The surface that this nanobody covers on its target, a toxin from Cyanobacteriota, is a largely hydrophobic stretch of strands and adjoining loops. An acidic loop lies on one side, and a helix bearing arginine and tyrosine side chains lies on another. None of the binders described here has been made or assayed, so every structure and every effect on binding is a prediction.

Target sequence: MNFEWDEQKNELNISKHGFDFADAYRVFQLPIAVELDERNDYGEDRWIGIGLLDGRIVVIVYTEPDDKTIRIISLRKALTHERKRYEQYLKNRLV

Starting nanobody sequence: QVQLVESGGGLVQPGGSLRLSCAASGFRKSSYAMNWVRQPPGKGLEWVSGIGGFLGFTTYADSVEGRFTIIRDNDKKMVYLQMTSLKTEDTAVYYCAREKVILWADNYVVYDVEGQGTQVTVSS

Predicted starting complex, target first:
Amino acid sequence: MNFEWDEQKNELNISKHGFDFADAYRVFQLPIAVELDERNDYGEDRWIGIGLLDGRIVVIVYTEPDDKTIRIISLRKALTHERKRYEQYLKNRLV
Amino acid sequence: QVQLVESGGGLVQPGGSLRLSCAASGFRKSSYAMNWVRQPPGKGLEWVSGIGGFLGFTTYADSVEGRFTIIRDNDKKMVYLQMTSLKTEDTAVYYCAREKVILWADNYVVYDVEGQGTQVTVSS
């Protein structure tokens, strides 16, 4: 499984949010709630996920260019309502 | 067209083992988490186990933890459920399901059950 990104977008993401896409693979090692937007008429479908990175709840946006590759688009700290949604996701799965 | 085909069920005595298989085809994306759910006789669906799309985090219902193991092979498009120490309470039709999440809906996790399932019967 391969991870890729646009390095200029990564540099912007580090500047804006303090997260490096090189660490994004760790988000997928723990429970992640992901939603696929299949309505995209202009290109690849886009995933939005809420997960964990280094003890923080994060939001990750990515695409899946092929079945072995994840392309990272953005990675940021979750807002309060996003964190609460992720906590509900964990509660419902870990019964 | 998405298809999920379960197999590997059968009749087994308590304490026995079975390995269920789920062949998935027609998926455009492999990021979906996959799950096993089961329907005991005369009851609704019950979540059993889940596995993440890429690096494979696994989760288990309390009733099966330590006895069942979920396995995913993305290259072969297969999901497995290795069952050991089977009990009569494990008798059910077992389905594999794609996990669909709608992050902002009240019913934000839906198990997309599309196969006919595979019958597991545990009896003396």
């Amino acid at each position: 499984m391969n991870f890729e990104w646009d390095e200029q977008k990564n540099e912007l993401n580090i500047s804006k949010h303090g997260f490096d896409f090189a660490d994004a693979y760790r988000v997928f090692q723990l429970p992640i709630a992901v939603e696929l937007d299949e309505r995209n008429d202009y290109g690849e479908d886009r995933w939005i996920g809420i997960g964990l990175l280094d003890g923080r709840i994060v939001v990750i946006v990515y695409t899946e260019p092929d079945d072995k590759t994840i392309r990272i688009i953005s990675l940021r700290k979750a807002l309060t309502h996003e964190r609460k949604r992720y906590e509900q996701y964990l509660k419902n799965r870990l019964v | 067209q998405v298809q999920l085909v379960e197999s590997g069920g059968g009749l087994v005595q308590p304490g026995g083992s079975l390995r269920l298989s789920c062949a998935a085809s027609g998926f455009r994306k492999s990021s979906y988490a996959m799950n096993w759910v089961r329907q005991p006789p005369g009851k609704g669906l019950e979540w059993v186990s889940g596995i993440g799309g890429f690096l494979g985090f696994t989760t288990y219902a309390d009733s099966v933890e330590g006895r069942f193991t979920i396995i995913r092979d993305n290259d072969k498009k297969m999901v497995y459920l290795q069952m050991t120490s089977l009990k009569t309470e494990d008798t059910a039709v077992y389905y594999c399901a794609r996990e669909k999440v709608i992050l902002w809906a009240d019913n934000y996790v839906v198990y997309d059950v599309e196969g006919q399932g595979t019958q597991v019967t545990v009896s003396s």

Residues are numbered sequentially along each chain, without an antibody numbering scheme. Each step mutates the baseline, meaning the best design so far, and is judged against it.

The first step is L103W. Binder Leu103 rests against target Glu35, Ile48 and Ile50, while its backbone hydrogen-bonds to Glu35 and Arg85. The modelled interface deteriorates sharply, and the baseline stands. The variant cannot be placed reliably on the target, so there are no new contacts to inspect. The larger ring may be hard to accommodate in this particular sequence background.

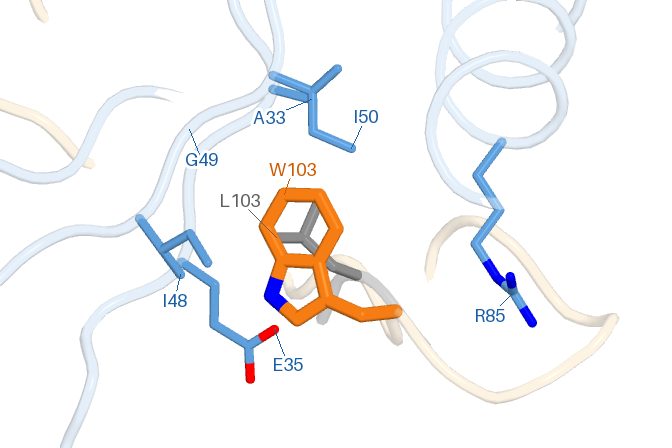
L103W beside target Glu35, Ile48, Ile50 and Arg85, with the old side chain gray, the new one orange and target residues blue. These views use one predicted model apiece and draw its polar contacts as dashes; the text goes by what most predictions agree on, which may be fewer bonds.

Step two combines K29N/S31R. Binder Lys29 lies against target Asp45, Trp47 and Glu64, and binder Ser31 touches the same tryptophan and hydrogen-bonds to Glu64. The pair is predicted to bind far worse and is dropped. No dependable arrangement emerges. Arginine might seem suited to an acidic neighborhood, yet it could crowd a site that fits serine. Neither mutation can be blamed separately.

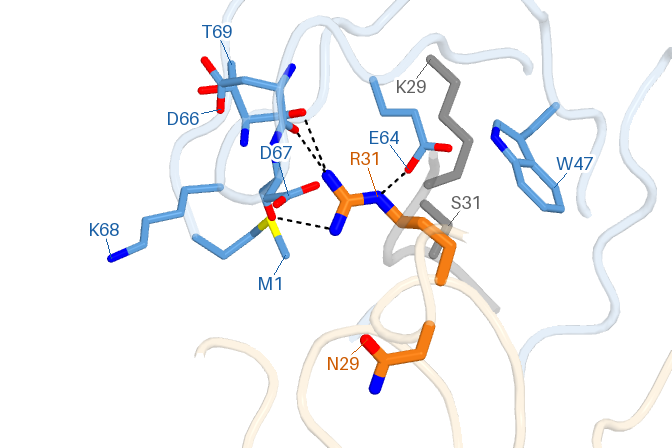
K29N/S31R near target Trp47, Glu64, Asp66 and Asp67.

Next comes Y32M/A105S. Binder Tyr32 contacts target Leu36 and Trp47 and hydrogen-bonds to Glu38, while the backbone of binder Ala105 bonds to target Arg85. These mutations are predicted to diminish binding greatly, and neither is kept. The complex is too uncertain to read. Methionine lacks tyrosine's ring and hydroxyl, a plausible cost, but the serine may also contribute.

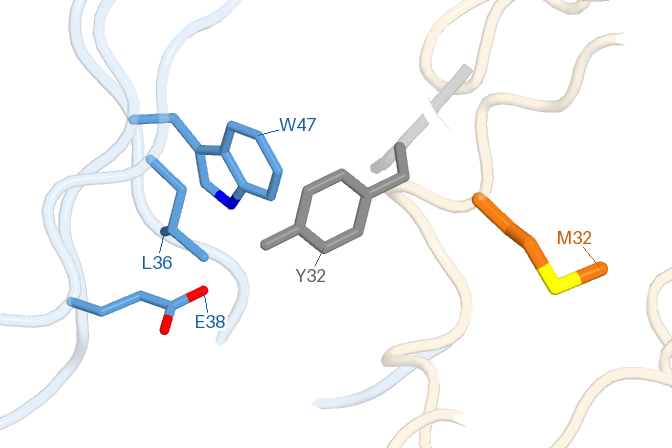
Y32M, overlaid on the earlier design's pose, with target Leu36, Glu38 and Trp47.

Step four tries S31W/L55S. Binder Ser31 sits by target Trp47 and Glu64, and binder Leu55 leans on target Phe28 and Gln29. The variant is predicted to bind much worse and is discarded. It has no trustworthy placement. Putting bulk at a small polar site could be responsible, as could removing hydrophobic cover from target Phe28.

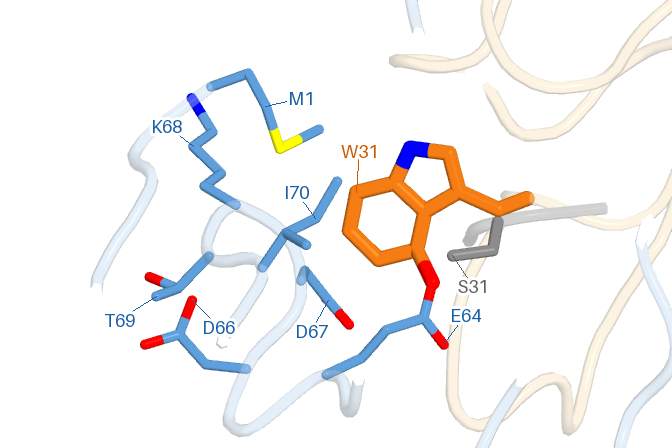
S31W among target Met1, Glu64, Asp67 and Ile70.

In step five, L55F changes only the leucine that meets target Phe28 and Gln29. Predicted binding is about the same, so leucine stays. The phenylalanine keeps those neighbors and reaches target Phe3, and binder Ser31 gains a hydrogen bond to target Tyr62. This patch seems to accept either hydrophobic shape, and added contacts need not make a better design.

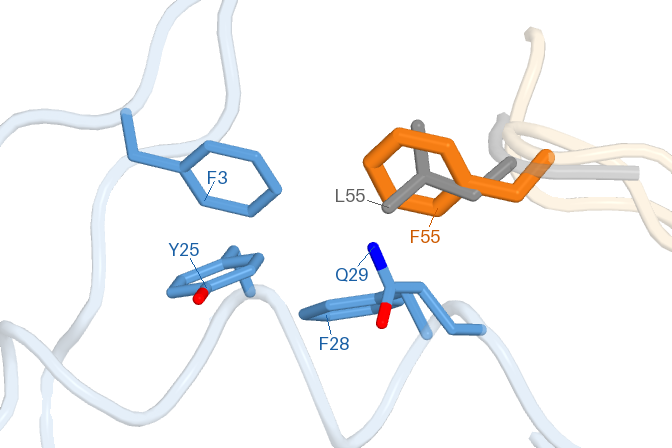
L55F with target Phe3, Tyr25, Phe28 and Gln29.

Step six pairs F54I/Y108L. Binder Phe54 touches target Met1, Phe28, Glu64 and Ile70. Binder Tyr108 lies along the target helix at Arg85, Gln88, Tyr89 and Asn92, hydrogen-bonding to the last. The modelled interface improves, and both mutations enter the baseline.

Ile54 gives up target Glu64 but adds Phe3 and Tyr62, and binder Ser31 now touches and hydrogen-bonds to that tyrosine. Leu108 retains the helix contacts except Asn92. A compact, branched side chain may settle better among the target's aromatic rings, although the gain cannot be assigned to either mutation alone.

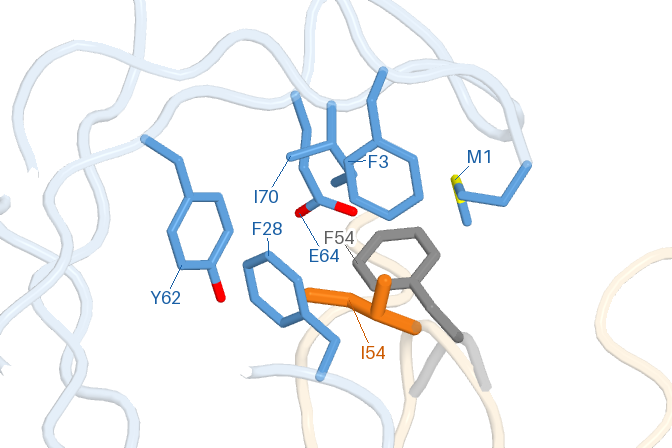
F54I with target Met1, Phe3, Phe28, Tyr62, Glu64 and Ile70.

D106I, the seventh step, replaces a binder aspartate that only grazes target Arg85 and Gln88. The modelled interface is neither better nor worse, and the aspartate remains. Isoleucine merely brushes Gln88, which suggests that this position is too peripheral for its charge or hydrophobicity to matter much.

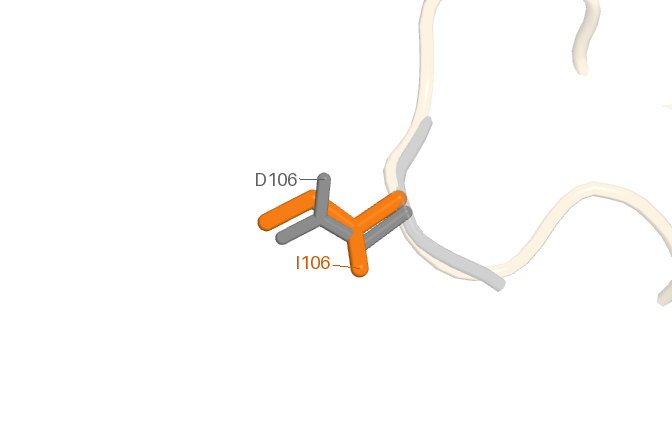
D106I, with no target residue near enough to be drawn.

Step eight is E99Y. Binder Glu99 lies against target Tyr89, hydrogen-bonds to it and forms a salt bridge with target Arg93. The mutation is predicted to diminish binding severely and is rejected. No reliable bound structure results. Tyrosine can form hydrogen bonds, but it is larger and uncharged, so losing the partner for Arg93 is a likely cause.

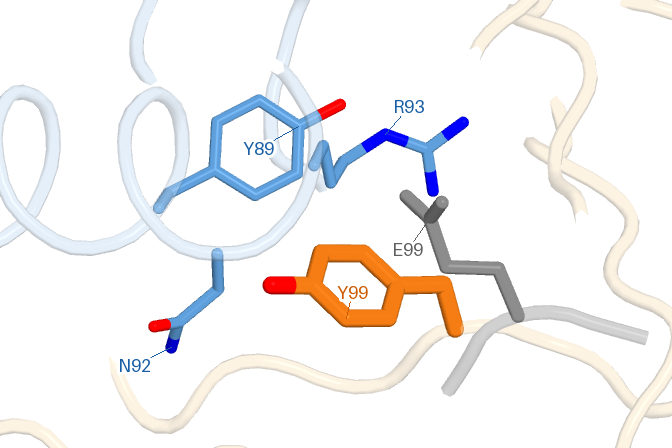
E99Y beside target Tyr89, Asn92 and Arg93.

Step nine, E99Y/Y111F, again replaces the glutamate that engages target Tyr89 and Arg93, and also alters binder Tyr111, which scarcely reaches target Asn92. This variant too is predicted to bind far worse, leaving the baseline in place. Its position on the target is unresolved. Removing a hydroxyl at the fringe evidently does not make up for the change at position 99.

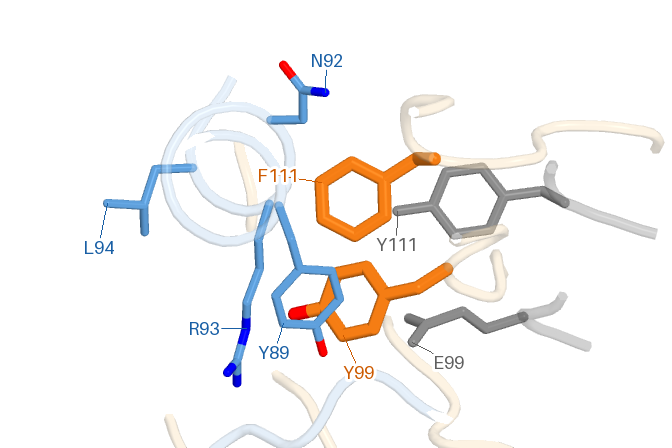
E99Y/Y111F with target Tyr89, Asn92, Arg93 and Leu94.

The tenth step is L103I. In the current baseline, binder Leu103 contacts target Glu35 and Ile50, with backbone hydrogen bonds to Glu35 and Arg85. Predicted binding holds level, and leucine is retained. Isoleucine preserves those bonds and extends its packing to target Ile48 and Arg85. The swap is probably tolerated because a side chain of similar size and character lets the backbone stay where it is.

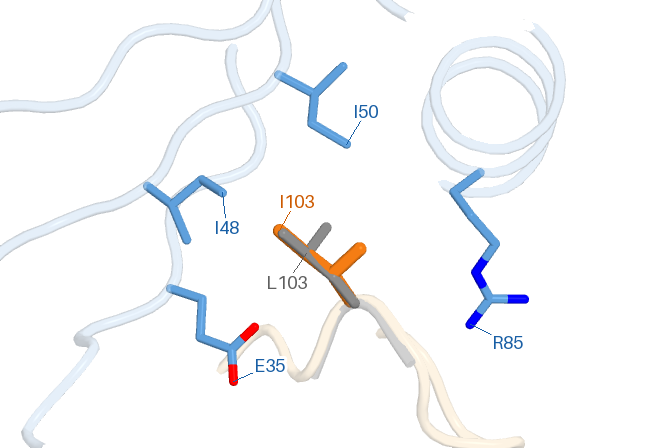
L103I against target Glu35, Ile48, Ile50 and Arg85.

With E99R, step eleven reverses the charge of the binder residue that pairs with target Tyr89 and Arg93. The modelled interface deteriorates drastically, so glutamate stays. The new contacts cannot be established, but a positive side chain would be expected to repel Arg93. The tyrosine and arginine results together suggest that this site needs glutamate's negative charge, its smaller size, or both.

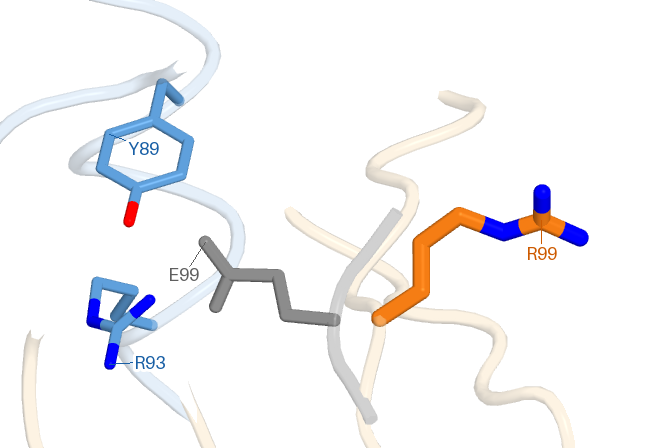
E99R, superimposed on the earlier design's pose, with target Tyr89 and Arg93.

Step twelve applies F57V to a binder phenylalanine that now rests on target Gln29, Leu30 and Pro31. There is no appreciable change in predicted binding, and the baseline is kept. Valine reaches the same residues, so a modest hydrophobic group appears to serve as well as a ring here.

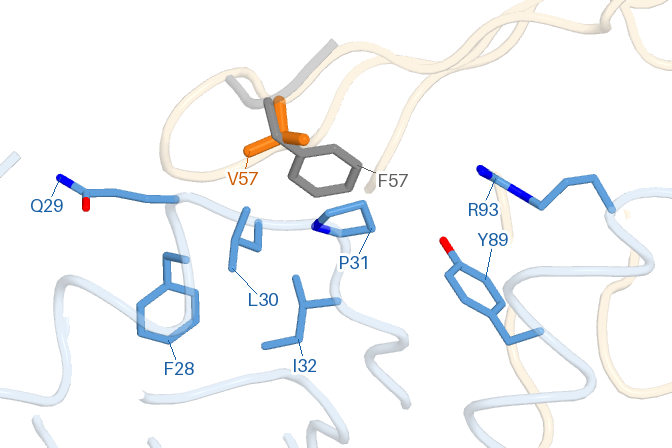
F57V alongside target Gln29, Leu30, Pro31 and Ile32.

Step thirteen is K29L. Although binder Lys29 touches the target in the starting design, it has no consistent contact in the present baseline. The mutation is predicted to boost binding and is carried forward.

Leu29 has no lasting contact either, and the differences appear in its neighbors. Binder Arg28 gains salt bridges to target Glu64 and Asp67, while binder Ser30 loses a hydrogen bond to Glu64 and binder Ser31 loses its hold on target Tyr62. The benefit is probably indirect, with the binder loop shifting to present its arginine to the acidic patch.

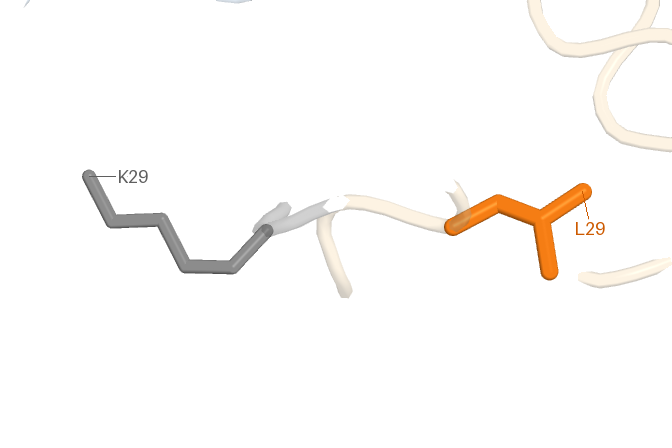
K29L, with the old binder overlaid on the new pose and no target residue close enough to show.

G53P follows as step fourteen, at a binder glycine with no stable target contact. The variant is predicted to bind better and becomes the baseline. Pro53 sits against target Ile32 and Val34. Its nonpolar ring suits these side chains, and proline's restricted backbone may also steady the loop that carries binder Ile54 and Leu55.

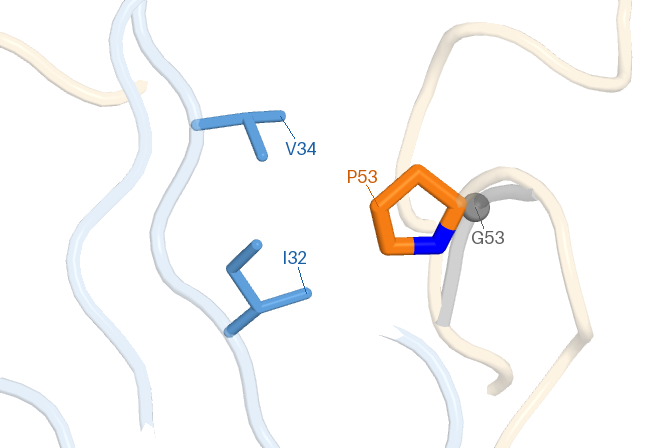
G53P next to target Ile32 and Val34.

Step fifteen tests R28Q. Binder Arg28 lies against target Glu64, Asp66 and Asp67, forming salt bridges with Glu64 and Asp67 and a hydrogen bond to the Glu64 backbone. Predicted binding is essentially unchanged, and arginine remains. Glutamine still hydrogen-bonds to Glu64 and touches Asp67. A neutral polar group seems sufficient, perhaps because water competes with exposed charge pairs. This cautions against crediting the K29L gain to salt bridges alone.

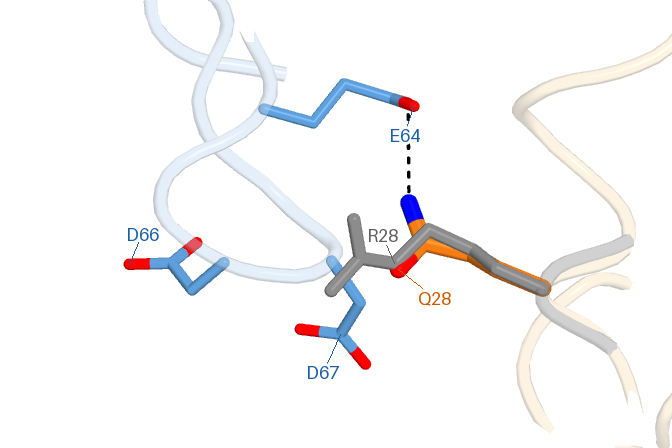
R28Q facing target Glu64, Asp66 and Asp67.

In step sixteen, I51L alters a binder isoleucine that makes only glancing contact with target Arg93. The modelled interface fares about the same, and the mutation is not adopted. Leucine is just as marginal a neighbor of Arg93, so the target probably sees little difference between the isomers.

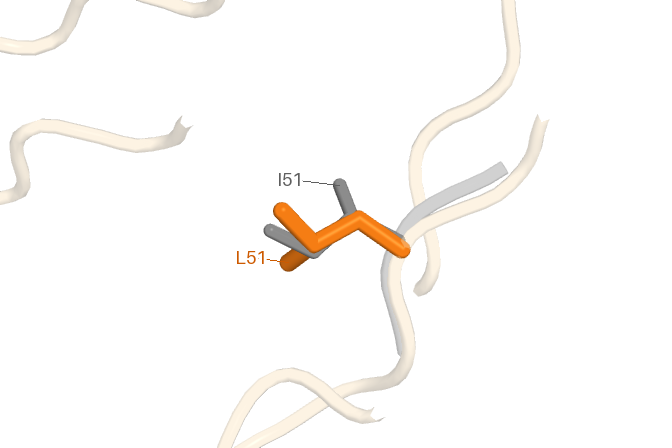
I51L, with no target residue within drawing distance.

Step seventeen makes L103W on the current baseline, where binder Leu103 still touches target Glu35 and Ile50 and bonds through its backbone to Glu35 and Arg85. This time predicted binding is about equal, and leucine stays. Tryptophan lies against target Ala33, Glu35, Ile50 and Arg85. It keeps the backbone bond to Arg85, loses the one to Glu35 and hydrogen-bonds to the backbone of target Ile48.

The site can therefore hold a large ring in the model, despite the steep loss in step one. The mutations adopted since then may stabilize the complex enough to permit a local adjustment, but the contacts alone do not explain the difference.

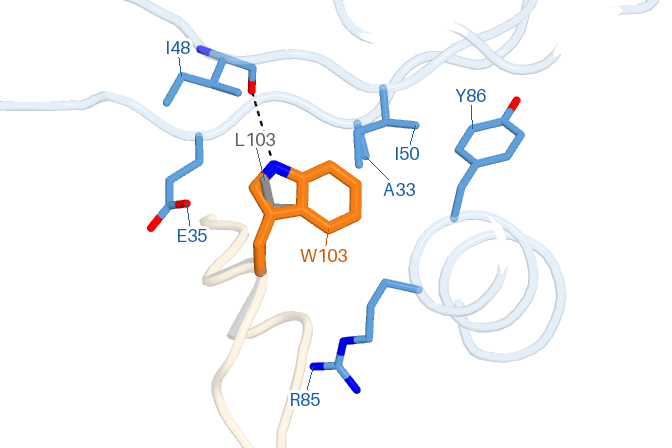
L103W among target Ala33, Glu35, Ile48, Ile50 and Arg85.

The best design overall is the baseline set in step fourteen, carrying K29L/G53P/F54I/Y108L. It is predicted to bind far better than the starting nanobody, and its interface is modelled with confidence.

Final nanobody sequence: QVQLVESGGGLVQPGGSLRLSCAASGFRLSSYAMNWVRQPPGKGLEWVSGIGPILGFTTYADSVEGRFTIIRDNDKKMVYLQMTSLKTEDTAVYYCAREKVILWADNLVVYDVEGQGTQVTVSS

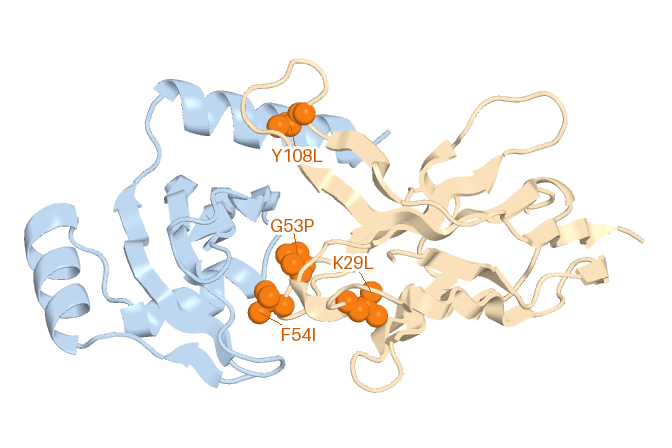
The whole final complex, with the target pale blue, the binder pale orange and the side chains that differ from the start as orange spheres.

Against this target, the predictions favor a glutamate at binder position 99 to meet target Tyr89 and Arg93, with nonpolar residues at binder positions 101, 108 and 109 gathered around that tyrosine. The backbone of binder residues 103 and 105 holds target Arg85. At position 103, leucine and isoleucine cover the target strands about equally well, whereas tryptophan depends on the rest of the sequence and offers no gain.

They also favor a compact hydrophobic binder loop, with proline at 53 against target Ile32 and Val34, and isoleucine at 54 (tested only together with leucine at 108) against target Met1, Phe28 and Ile70. Binder positions 55 and 57 accept either aliphatic or aromatic side chains. Near the target's acidic loop, the preferred binder has arginine or glutamine at 28 and leucine at 29, and keeps Ser31 and Tyr32 against target Trp47.

The clearest thing to avoid is tyrosine or arginine at binder position 99. Bulky residues at 31, methionine at 32 and serine at 55 are also suspect, though each appears only in a paired mutation. The swaps at the binder's fringe, positions 51 and 106, bring no predicted benefit.